Tuning a minibinder against KlcA

The target is the antirestriction protein KlcA from Xenorhabdus, or possibly one domain of it: MLSGIEPITKKEIRYDRMLAFLPRHFGHYFMNAETYLYNWMDRYAEDYNGDSYSYYELSNQSILICPDSGYSLWSENGSSFKDLSPEQVGITATLFLLNHFIFKTYEQEPKMSEQFSQKYEGLMDYGAGLGQEIWTPIRALID

The starting binder has 76 residues: QMSSFQKDYMELVKYYEDYDFSESDEEFLKLIRKMVKDHPKDKHVKSLLRKMIKIFKENGANEELIKELEKLLEKN

The site combines helical target residues, including M18, L19, P23, F30, M31 and E34, with the loop around Y15 and a strand carrying Y53 and S54. The binder meets it mainly through its first and third helices. Every structure and binding change described here is a computer prediction, not an experimental observation. Each round tests a mutation against the reference, the best design so far.

1. What does V13F, in the binder's first helix, do? Computed binding goes down sharply. V13 rests against target L19 and A20, whereas with phenylalanine the model cannot place the binder reliably. The space probably suits a small branched side chain better than a ring.

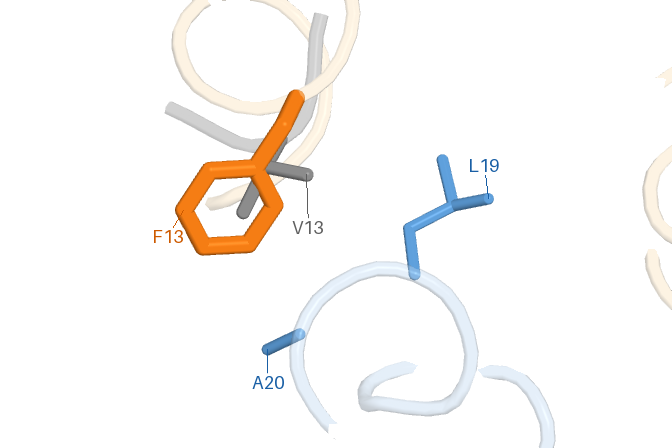
V13F beside target L19 and A20, with the old side chain in gray, the new one in orange and target residues in blue. Dashes in these pictures mark polar contacts in a single prediction; the text goes by what most predictions agree on, which may be fewer bonds.

2. How does I55L, in the third helix, fare? It underperforms in silico. Binder I55 touches target Y15, M18 and L19. Leucine keeps Y15 and M18 but loses L19, as does binder L12, although binder Y16 gains contact with Y15. The two side chains are equal in size, so their branching may be what matters.

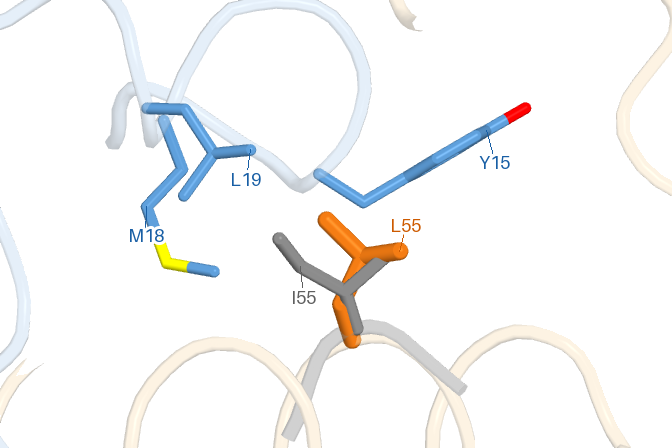
I55L with target Y15, M18 and L19.

3. What about K51L, a turn earlier in that helix? The calculation favors it, and it becomes the reference. Binder K51 lies against target M18 and L19 and forms a salt bridge with E34. Leucine gives up the bridge but keeps the nonpolar contacts, while binder Y16 gains hydrogen bonds to the backbone of target R17 and M18. A hydrophobic side chain seems worth more on this greasy patch than the charge pair, even with some nearby contacts lost.

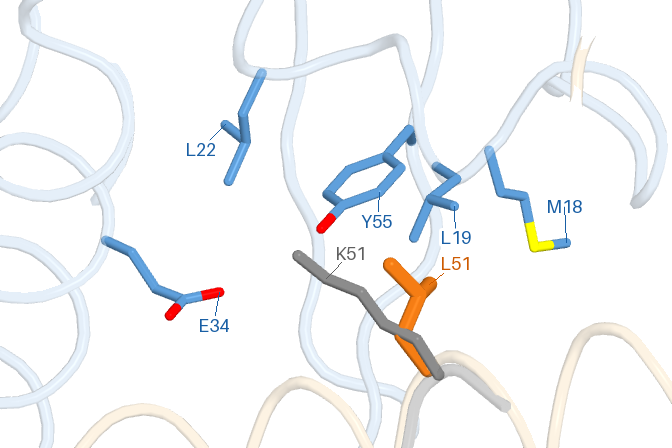
K51L with target M18, L19, L22, E34 and Y55.

4. Where does L48V, also in the third helix, lead? The design is much less likely to bind, by the model. Binder L48 only grazes target L19, and valine makes no lasting contact. So small a change at the interface hardly explains the result. Valine is shorter and less suited to helices, so it may weaken the binder's own fold.

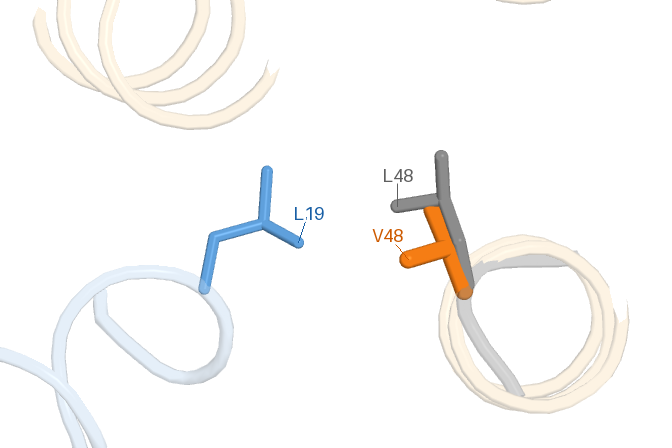
L48V near target L19.

5. How does I55L do now that the binder carries L51? It is strongly disfavored by the calculation. This time leucine adds target L19 to its contacts with Y15 and M18, but binder Y16 loses its hydrogen bonds to the backbone of target R17 and M18. Leucine falls short whether it loses or gains L19, which suggests that isoleucine's shape helps seat the surrounding residues.

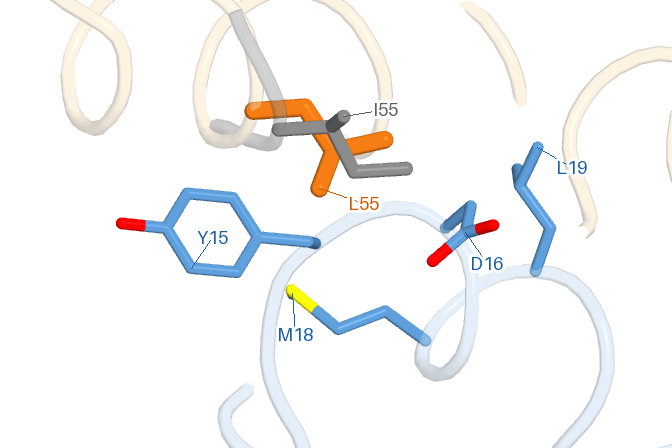
I55L with target Y15, D16, M18 and L19.

6. What follows from E17M, in the first helix? It outperforms the reference in silico and takes its place. Binder E17 only brushes target A20, while methionine settles against target R17. Elsewhere, binder E58 picks up target M18. Methionine's flexible, nonpolar chain can plausibly lie along the arginine's stem, and the mutation also removes a negative charge near target D16.

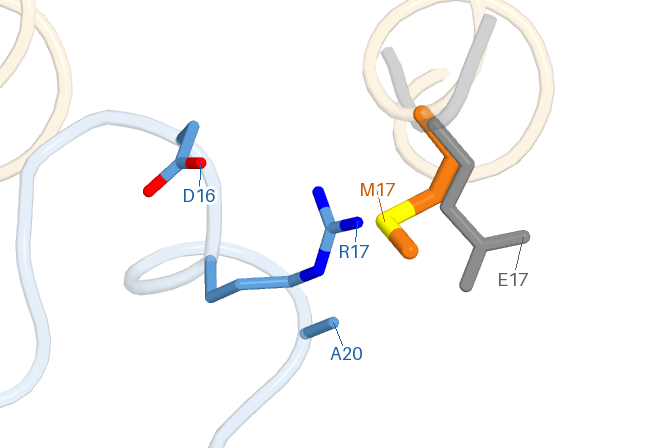
E17M with target D16, R17 and A20.

7. And F5M, near the binder's N-terminus? Computed binding falls a long way. Both side chains touch target M31, but with methionine, binder Y9 loses its packing against target L19, and binder Y16 loses hydrogen bonds to the backbone of target D16 and R17. The rigid ring may help position the whole first helix.

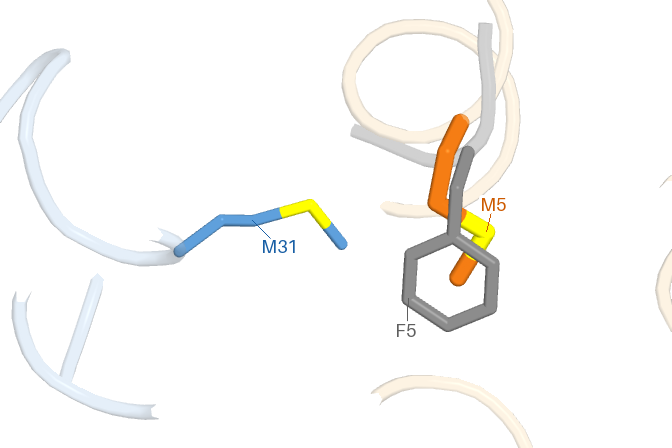
F5M beside target M31.

8. What comes of R50K, which keeps the positive charge? The model rates binding as far less likely. Binder R50 reaches G50 in a target loop, but lysine finds no stable partner, and binder Y9, L12 and Y16 each lose contact with part of the site. Arginine's longer reach and flat tip may let it lie against the loop as lysine cannot.

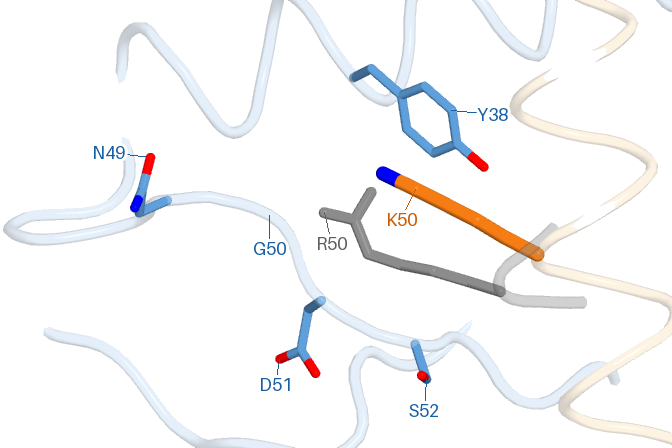
R50K with target Y38, N49, G50, D51 and S52.

9. How does the first helix respond to M10Q? The calculation disfavors the mutation. Binder M10 covers target P23 and F30, while glutamine keeps only F30. Though similar in length, it ends in a polar amide, probably a poorer match for these nonpolar rings.

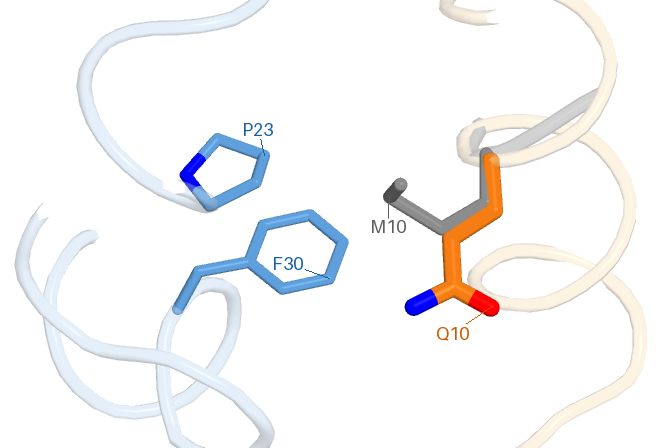
M10Q with target P23 and F30.

10. What happens with K54E, in the third helix? Computed binding drops steeply. Binder K54 lies against target M18 and Y53, hydrogen-bonds to S54 and the backbone of Y53, and forms a salt bridge with D68. With glutamate, the model finds no trustworthy arrangement of the complex. The reversed charge would be expected to repel D68, and a carboxylate cannot donate lysine's hydrogen bonds.

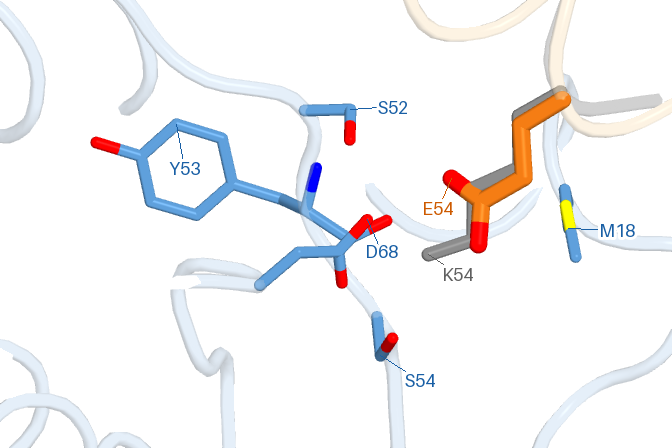
K54E, laid onto the earlier design's pose, with target M18, S52, Y53, S54 and D68.

11. What is the effect of Q6L, early in the first helix? It underperforms by a wide margin in silico. Binder Q6 touches target F30 and M31 and hydrogen-bonds to the backbone of H28. The leucine variant cannot be placed with any certainty. Leucine could offer nonpolar contact but no hydrogen bond, so the amide may anchor this end of the binder.

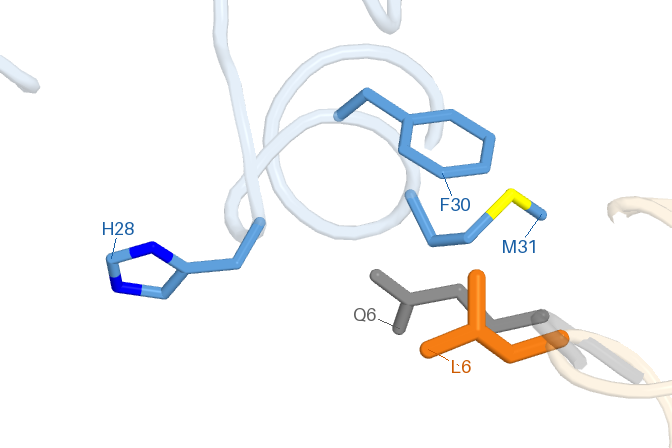
Q6L with target H28, F30 and M31.

12. How does F21Y, in the loop after the first helix, turn out? It is heavily disfavored by the calculation. Binder F21 contacts target Y15 and D16, and tyrosine retains only Y15. Binder Y16 also loses its hold on target R17 and the backbone of M18. The added hydroxyl may be hard to fit without shifting that neighbor.

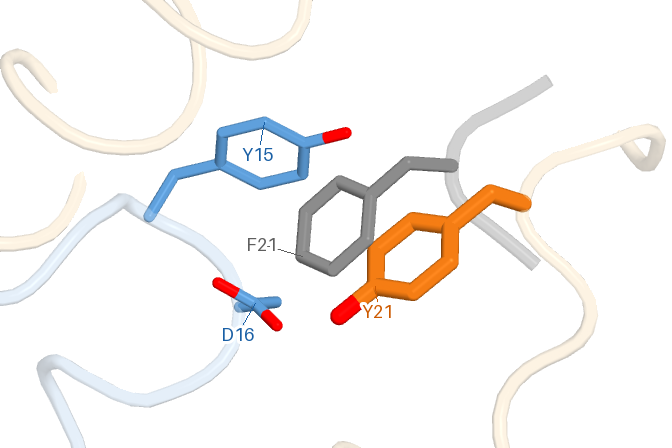
F21Y with target Y15 and D16.

13. What if the binder takes M17W? Binding becomes much less likely, by the model. Tryptophan gives up methionine's contact with target R17 and merely skims A20, while binder Y16 loses its hydrogen bond to the backbone of target L19. The bulky, rigid ring system apparently cannot settle where methionine does.

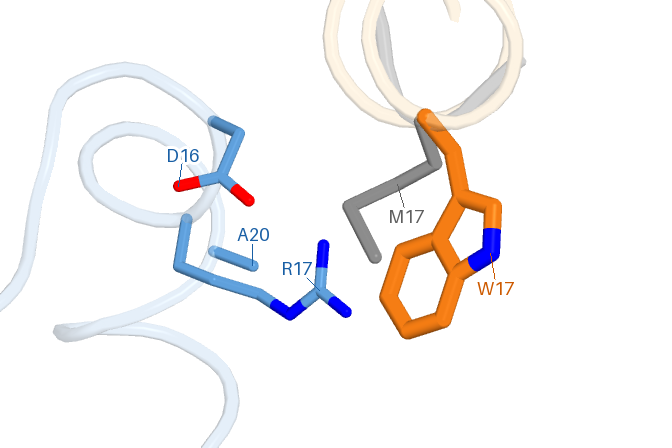
M17W with target D16, R17 and A20.

14. What does R50D bring to the third helix? Computed binding goes down by a large amount. Like lysine, aspartate fails to keep the contact between binder R50 and target G50, and binder Y9 and Y16 again lose interactions. Repulsion from target D51 may contribute, but since lysine also fares badly, arginine's size and shape are the likelier common factor.

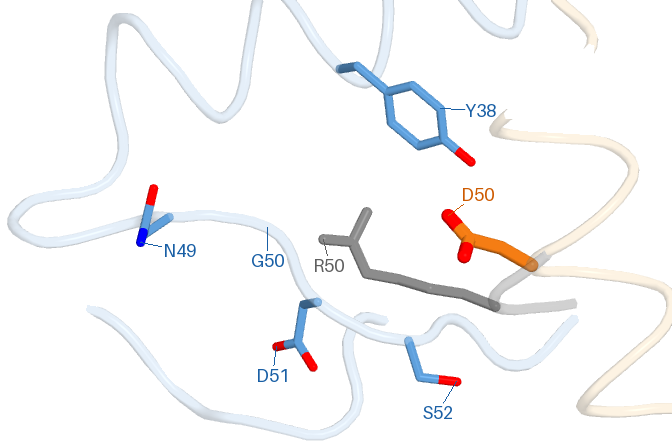
R50D with target Y38, N49, G50, D51 and S52.

15. And how does M17Y compare? It greatly underperforms the reference in silico. Tyrosine still touches target R17, as methionine does, but binder Y16 loses its hydrogen bonds to the backbone of target R17, M18 and L19. Reaching the arginine is evidently not enough. Both aromatic residues tried here seem to disturb the adjacent Y16.

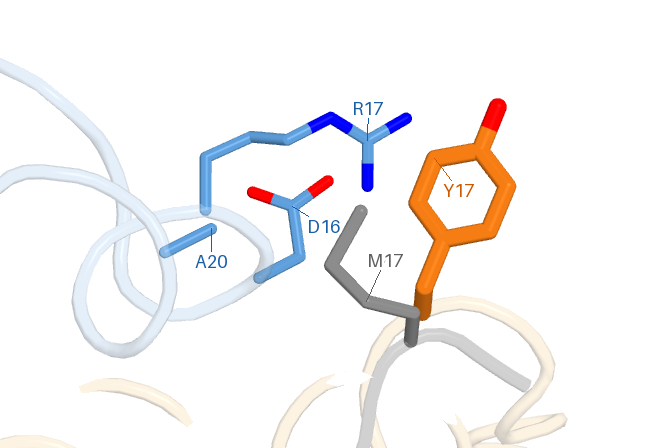
M17Y with target D16, R17 and A20.

16. What of N59A, late in the third helix? Computed binding goes up, and this design becomes the reference. Asparagine and alanine both touch target Y15, so the contacts do not explain the gain. Alanine may stabilize the helix, or spare the cost of holding a polar amide against the ring.

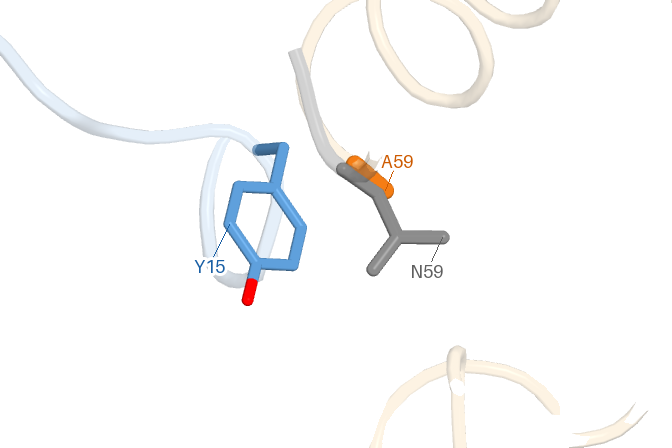
N59A beside target Y15.

17. What does S47N, in the same helix, change? Computed binding stays about level, so the reference keeps serine. Both residues hydrogen-bond to target E34 and touch Y38, and asparagine's extra packing against E34 brings no clear benefit. Either small polar side chain appears to serve.

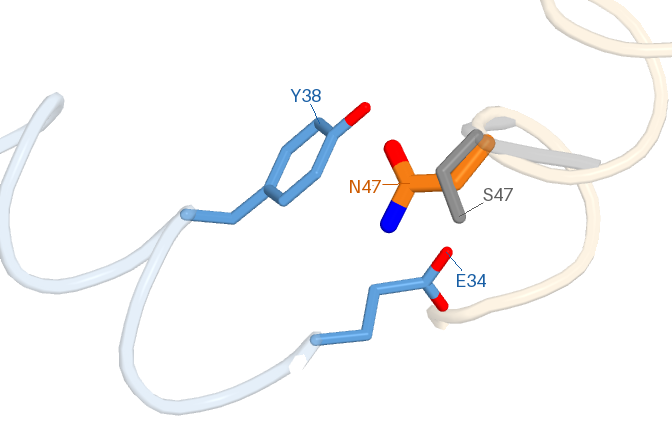
S47N with target E34 and Y38.

The best design overall carries K51L, E17M and N59A. It far outperforms the starting binder in silico, and its interface is predicted with confidence.

Its sequence is: QMSSFQKDYMELVKYYMDYDFSESDEEFLKLIRKMVKDHPKDKHVKSLLRLMIKIFKEAGANEELIKELEKLLEKN

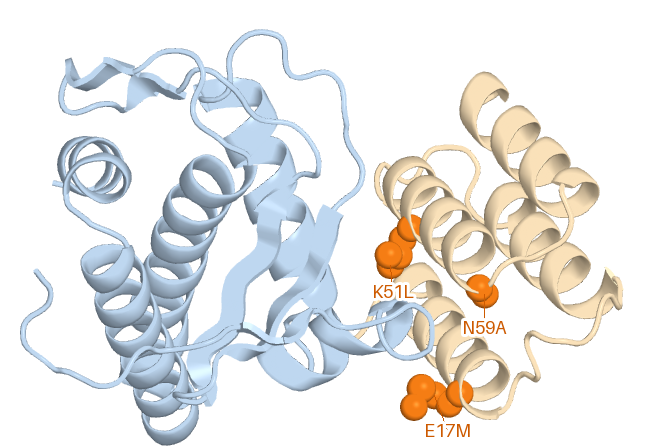
The final complex, with the target in pale blue, the binder in pale orange and the side chains that differ from the start as orange spheres.

For this target, the predictions favor a closely fitted nonpolar center. Binder V13, L51 and I55 gather around target L19, with L51 and I55 also covering M18. Toward target P23, F30 and M31, the binder does best with a ring at position 5 and methionine at 10. Near target Y15 and R17, the favored residues are flexible methionine at binder position 17, phenylalanine at 21 and alanine at 59.

Polar groups hold this center in place in the model. Binder Q6 bonds to the backbone of target H28, binder K54 engages target Y53, S54 and D68, and binder R50 lies along target G50 and D51. Binder position 47 accepts serine or asparagine opposite target E34. Binder Y9 and Y16 are never mutated, but both bond to the target's backbone, and Y16 loses some of those bonds in many of the disfavored designs.

The calculations argue against aromatic rings at binder positions 13 and 17, acidic residues at 50 and 54, a polar side chain at 10 and a purely nonpolar one at 6. They also warn against assuming that similar residues are interchangeable, since I55L, L48V, R50K and F21Y all lower predicted binding.